Scientist: Our target is a DUF721 domain-containing protein from Xanthomonadales. Where does the 91-residue minibinder sit on it?

Target sequence: MARYPALGETLQDMPSLAALVAEARRIGDLDQRLRAVLPPRLAAQCRLANCRDGQLVFLARTPEWASKLRLSSRQLLDEAKLALAVEDLRLTVKVARPDANSPFA

Starting binder sequence: SLSEKEIAKIYKKLYEQLKEILKELAKYEIPKEDWEKVRGEMVNYAKRQVEMAKKRGLSKEVTSYIKSLFDDLISMIDSYIEAAEEAEAED

Computed backbone of the complex, before any changes:
């Protein structure tokens, strides 16, 4: 019998999309762990957006929060190195773009 | 045994699920090249779905509706490609 699509079967036909979903889940788990080491008010104003090629990318809601987040760089990197079991890691802090796709919108 | 109305609802549900996935992914810094791969997969999938719907005898109204749902998703991916290109130019 012919079947009409459901999400799971559709993702099997889109392996690159499925891989990005899995990666996003992994980044989300790491984000929660890393932000847990920050003061709660700061943690609420930032988010891990990428972790690739030895680089963590955090987004901050505003330039002022980005400056505060950079003051916690060593603490974030120390925890991330433990979580990822790596010796070398770089932190980049960016300010979230002011569009509808912002993780803070 | 499914009516065309029920089939349209199945595709609308899939569209809503895919739309939410794309919106969630857009919160991360995904490279332009990865979005381009997703775009290609979406285009090919949409073509297969529209072709299958036509072969199953669905009306032009329903097959056009199905196509329009995927065209909207592809348009979303194009906006994310533009955003990724801008972010990479700033790096």
């Amino acid at each position: 019998m012919a079947r009409y699509p459901a999400l799971g079967e559709t993702l099997q036909d889109m392996p690159s999309l499925a891989a990005l979903v899995a990666e996003a889940r992994r980044i989300g788990d790491l984000d929660q762990r890393l932000r847990a080491v920050l003061p709660p008010r700061l943690a609420a104003q930032c988010r891990l957006a990428n972790c690739r090629d030895g680089q963590l990318v955090f987004l901050a809601r505003t330039p002022e929060w980005a400056s505060k987040l950079r003051l916690s760089s060593r603490q974030l990197l120390d925890e991330a190195k433990l979580a990822l079991a790596v010796e070398d890691l770089r932190l980049t802090v960016k300010v979230a773009r002011p569009d509808a796709n912002s993780p803070f919108a | 045994s499914l009516s065309e109305k029920e089939i349209a609802k199945i595709y609308k549900k899939l569209y809503e699920q895919l739309k939410e996935i794309l919106k969630e992914l857009a919160k991360y810094e995904i490279p332009k090249e990865d979005w381009e791969k997703v775009r290609g997969e979406m285009v090919n999938y949409a073509k297969r779905q529209v072709e299958m719907a036509k072969k199953r005898g669905l009306s032009k109204e329903v097959t056009s509706y199905i196509k329009s749902l995927f065209d909207d998703l592809i348009s979303m991916i194009d906006s994310y490609i533009e955003a990724a290109e801008e972010a990479e130019a700033e790096d």

Colleague: Its helices cradle the target's N-terminal stretch and early helices, while the loop after its first helix lies against a target strand, near the C-terminal tail. All structures and binding effects here are computed predictions, not measurements.

Scientist: What do M52Q and A87M do together?

Colleague: Predicted binding is about the same, so the start remains the running best. In binder helix 2, Met52 touches target Tyr4, whereas glutamine finds no lasting partner, and binder Tyr11 also loses that ring. Position 87, in helix 3, has no steady target contact either way.

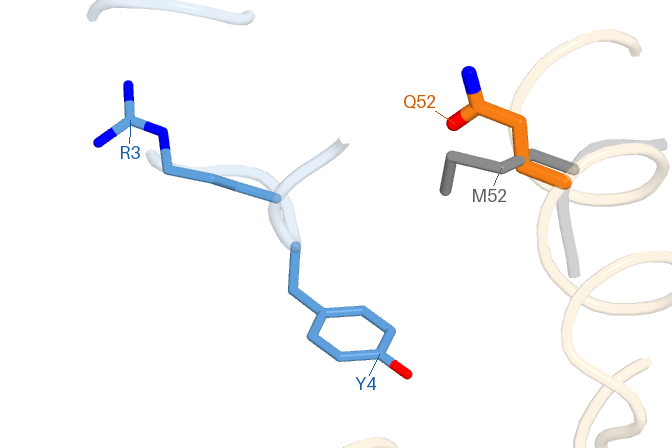
M52Q near target Arg3 and Tyr4, with the old side chain gray, the new one orange and target residues blue. Each close-up shows one of several predicted models, with close polar atoms joined by dashes; some don't hold up in repeat predictions, and the text doesn't count them.

Scientist: What about I10F with Y28D?

Colleague: That variant underperforms in silico. Phe10, in helix 1, keeps target Tyr4 and adds Pro5. In the binder's loop, Asp28 trades tyrosine's packing against target Ala24, Ile27 and Ala49 for a salt bridge to Arg47, and binder Glu29 loses its backbone hydrogen bond to target Ala49. A charge probably suits that nonpolar patch poorly, though the swaps aren't separated.

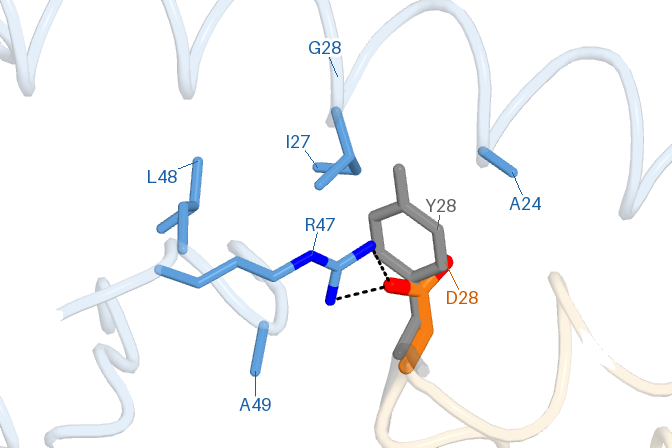
Y28D with target Ala24, Ile27, Arg47 and Ala49.

Scientist: And I7V with Y28L?

Colleague: Predicted binding is stronger, and both swaps enter the running best. Val7, in helix 1, still meets target Tyr4, and Leu28 covers the same target Ala24, Ile27 and Ala49 as tyrosine did. Leucine may fit that patch more neatly, but the unchanged partners don't reveal which swap helps.

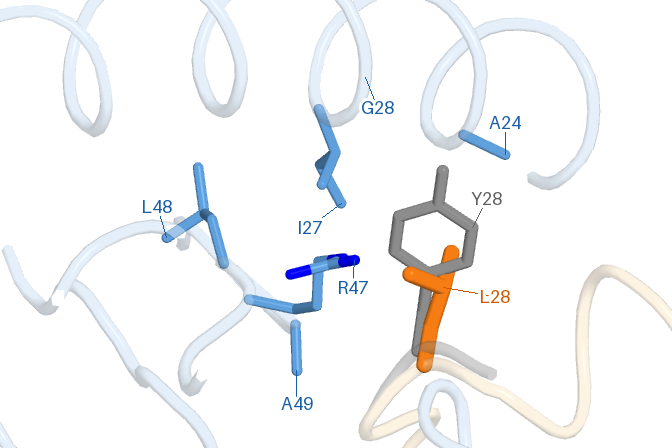
Y28L with target Ala24, Ile27 and Ala49.

Scientist: How does L28A fare?

Colleague: It underperforms by a wide margin in silico, so leucine stays. Alanine only grazes target Ala49 and Asn50, leaving Ala24 and Ile27 behind. Binder Glu29 also loses its backbone hydrogen bonds to target Ala49 and Asn50. I infer that nonpolar bulk at position 28 both fills the patch and holds the loop against the strand.

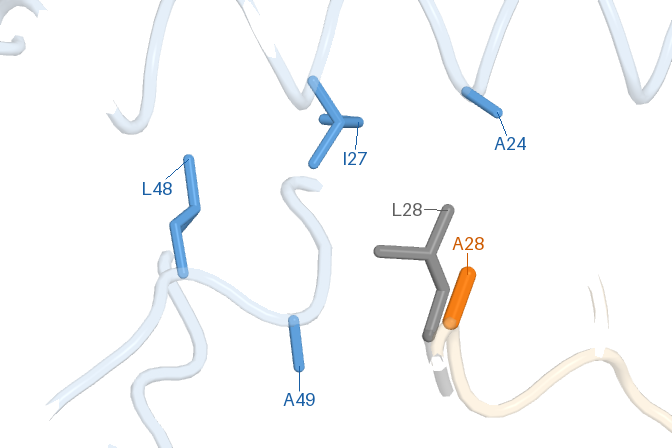
L28A with target Ala24, Ile27, Leu48 and Ala49.

Scientist: What happens with K27R, at the end of helix 1?

Colleague: Predicted binding weakens, and lysine is kept. Arginine rests against target Pro103 as lysine does, but binder Leu28 loses touch with target Ile27. The charge is conserved, so perhaps the broader side chain disturbs the adjoining loop.

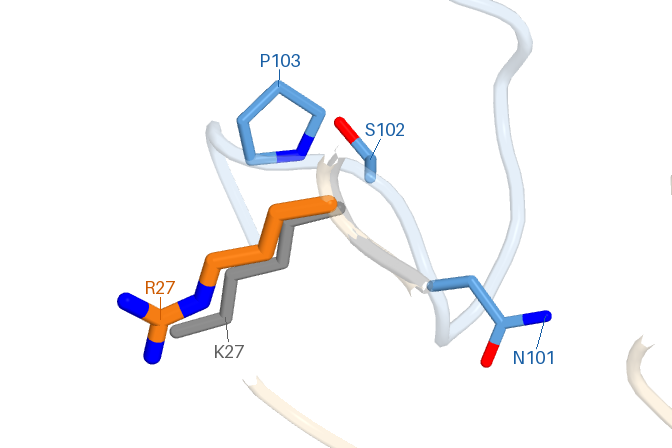
K27R beside target Asn101, Ser102 and Pro103.

Scientist: And R56Y, in helix 2?

Colleague: It ties with the running best in silico and isn't adopted. Tyrosine keeps arginine's contacts with target Ala2 and Tyr4 but not its hydrogen bond to the Arg3 backbone, and binder Met52 slips off Tyr4. Those lost interactions appear dispensable.

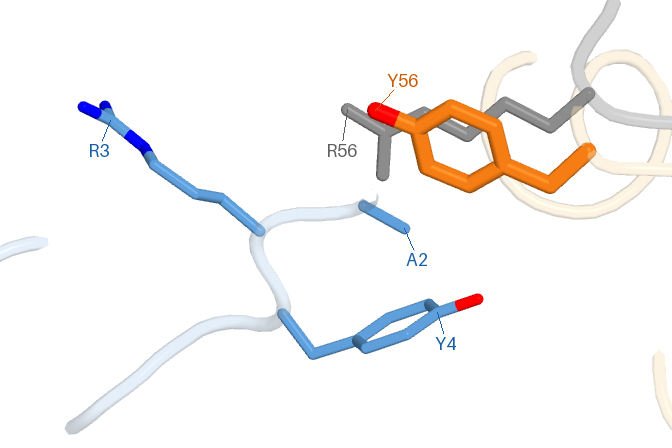
R56Y beside target Ala2, Arg3 and Tyr4.

Scientist: What does K27E do?

Colleague: Predicted binding is far weaker, so lysine remains. Glutamate still touches target Pro103, but binder Glu29 shifts its packing from target Ala49 and Leu59 to Lys94. Reversing the charge may contribute, although arginine's result suggests that position 27 needs more than a positive charge.

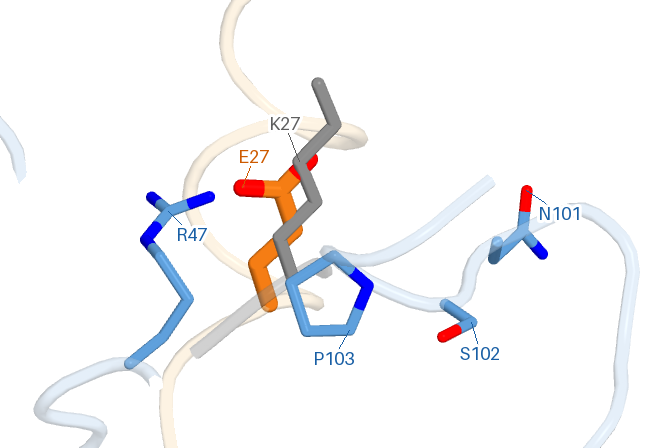
K27E with target Arg47, Asn101, Ser102 and Pro103.

Scientist: How about E29D, in the loop?

Colleague: This variant underperforms in silico and is dropped. Aspartate preserves the backbone hydrogen bonds to target Ala49 and Asn50 and the salt bridge to Lys94. However, it leans on target Asn50 instead of Leu59, and binder Leu28 loses target Ile27. The shorter side chain probably cannot reach as much nonpolar surface.

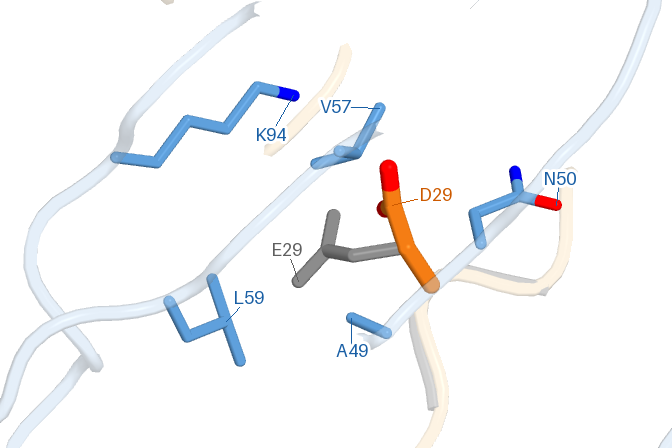
E29D with target Ala49, Asn50, Leu59 and Lys94.

Scientist: What comes of L18F with D34S?

Colleague: Weaker predicted binding, so neither is kept. Phe18, in helix 1, retains target Leu7, Thr10 and Met14 and adds Leu17, while binder Leu14 loses target Thr10. Ser34, in helix 2, still touches target Leu20 but gives up aspartate's salt bridge to Arg52. Crowding by the ring, the missing charge pair, or both could be responsible.

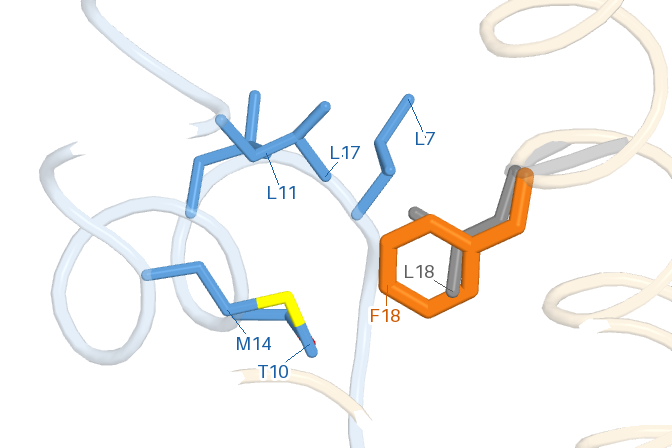
L18F among target Leu7, Thr10, Met14 and Leu17.

Scientist: And E29I?

Colleague: It outperforms the running best in silico and takes its place. Isoleucine forfeits the salt bridge to target Lys94, but adds Val57 to the packing against Ala49 and Leu59, with the backbone hydrogen bonds intact. A branched hydrophobic side chain likely gains more from this nonpolar face of the strands than glutamate does from pairing charges.

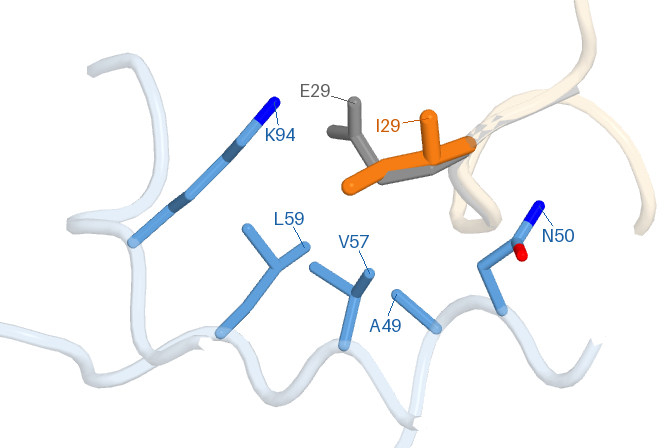
E29I with target Ala49, Val57, Leu59 and Lys94.

Scientist: What about E41S, in helix 2?

Colleague: Predicted binding hardly moves, and glutamate stays. Glu41 hydrogen-bonds to the backbone of target Ser16 and Leu17, near the start of a helix. Serine loses those bonds and the Pro15 contact, but still touches Met14 and bonds to the Ser16 side chain. A new backbone hydrogen bond from binder Lys37 to target Ser16 may compensate.

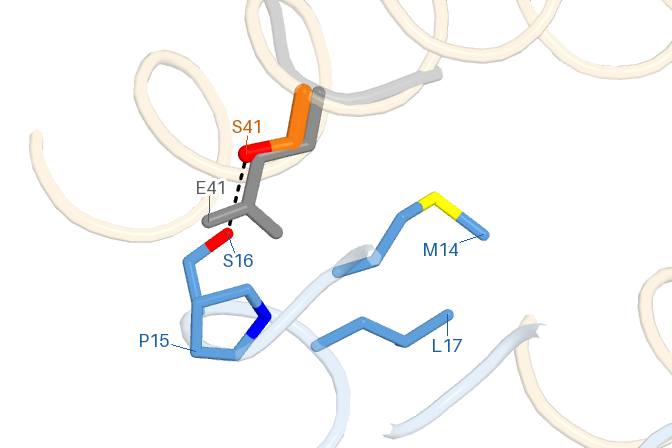
E41S beside target Met14, Pro15, Ser16 and Leu17.

Scientist: How do K27F and I30L fare together?

Colleague: The pair underperforms heavily in silico and is discarded. Phe27 spreads from target Pro103 onto Asn101 and Ser102, while Leu30, in the loop, keeps target Leu20. Meanwhile target Ala49 loses both its packing with binder Leu28 and its backbone bond to Ile29. A displaced loop is a plausible cause, though this variant cannot apportion blame.

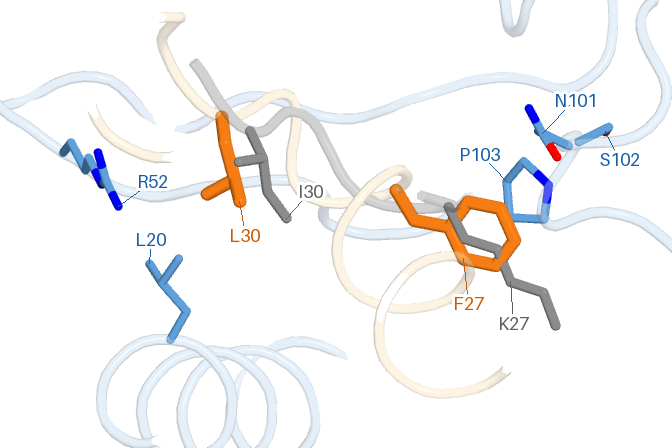
K27F and I30L with target Leu20, Arg52, Asn101, Ser102 and Pro103.

Scientist: And Y11F with I30F?

Colleague: They come out level in silico, leaving the running best unchanged. Phe11, in helix 1, meets target Tyr4 and Pro5 without needing tyrosine's hydroxyl. Phe30 extends beyond target Leu20 to Glu23 and Ile27, but binder Ile29 loses target Val57 and binder Pro31 loses target Arg52. Gains and losses may cancel.

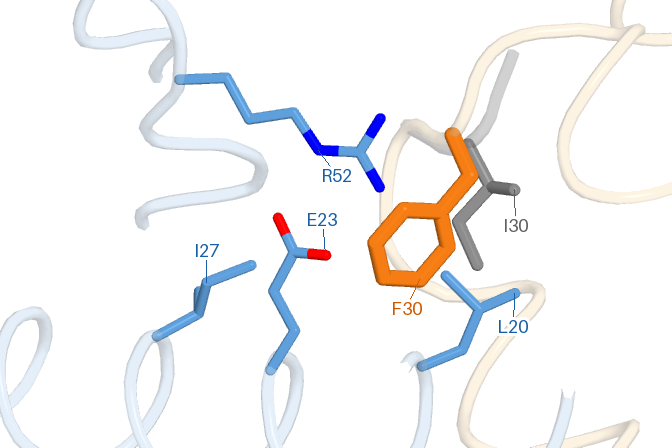
I30F with target Leu20, Glu23, Ile27 and Arg52.

Scientist: What does K27Y give?

Colleague: Much weaker predicted binding, so lysine is retained. Like phenylalanine, tyrosine adds target Asn101 and Ser102 to Pro103, and here binder Ile29 loses its backbone hydrogen bond to target Asn50. Each variant replacing Lys27 sheds some loop contact, suggesting that the loop's seating matters more than covering the target's tail.

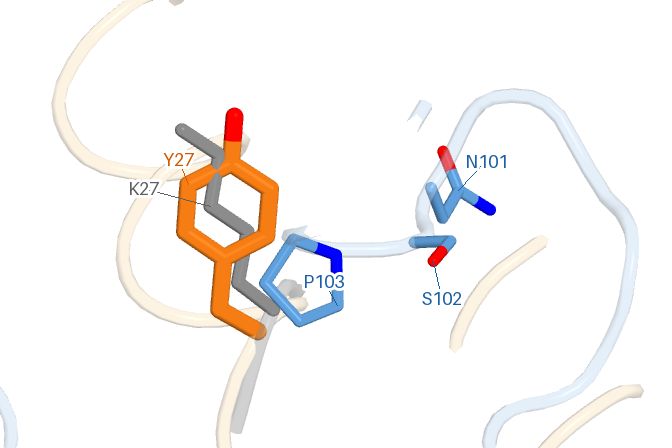
K27Y beside target Asn101, Ser102 and Pro103.

Scientist: How about Q17S, in helix 1?

Colleague: There is no appreciable change in predicted binding, and the swap isn't carried forward. Glutamine and serine both touch target Leu7, so the longer polar side chain seems to add little.

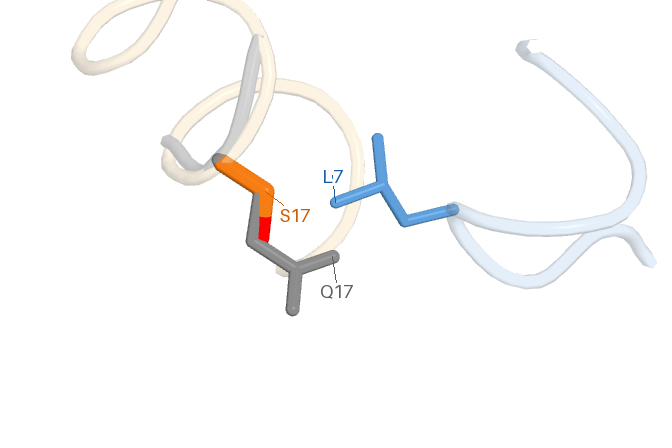
Q17S beside target Leu7.

Scientist: And R56N?

Colleague: It roughly matches the running best in silico, so arginine stays. Asparagine replaces arginine's contacts along target Ala2, Arg3 and Tyr4 with a hydrogen bond to Tyr4, which binder Leu58 now also touches. As with tyrosine, the position seems tolerant.

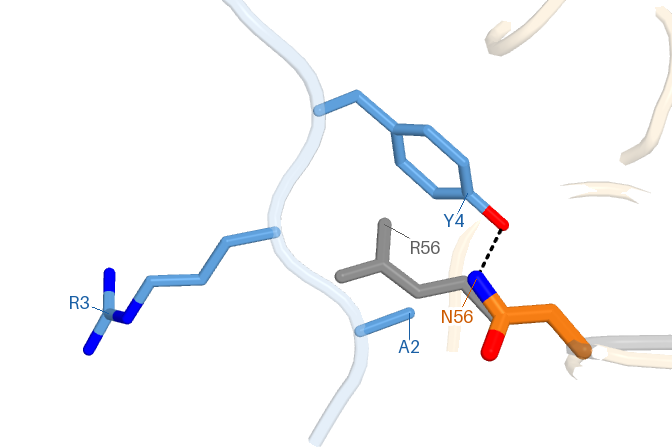
R56N beside target Ala2, Arg3 and Tyr4.

Scientist: Which design is best overall?

Colleague: The one carrying I7V, Y28L and E29I. Its predicted binding is far stronger than the start's, and its interface is modelled with confidence.

Final binder sequence: SLSEKEVAKIYKKLYEQLKEILKELAKLIIPKEDWEKVRGEMVNYAKRQVEMAKKRGLSKEVTSYIKSLFDDLISMIDSYIEAAEEAEAED

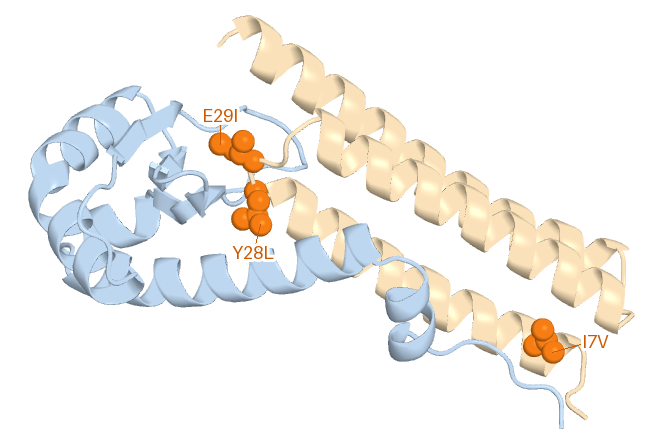
The final complex, with the target pale blue, the binder pale orange and the side chains changed by I7V, Y28L and E29I as orange spheres.

Scientist: So what does this target want from a binder?

Colleague: The predictions favor a hydrophobic loop whose backbone bonds to target Ala49 and Asn50. That means leucine at binder position 28, against target Ala24, Ile27 and Ala49, and isoleucine at 29, across target Ala49, Val57 and Leu59. Just before the loop, they prefer Lys27 to arginine, and strongly to glutamate or tyrosine.

Binder Leu14, Leu18, Ile21, Val38, Met42 and Tyr45 supply a largely nonpolar face for the target's early helices, though most are untested. Leu18 and the salt-bridging Asp34 are worth keeping, since changing them together weakens predicted binding. Binder positions 17, 41, 52 and 56 tolerate the swaps tried.

The predictions argue against a tiny or acidic residue at 28, an acid at 29, and extra contacts that come at the cost of the loop's hold on the strand.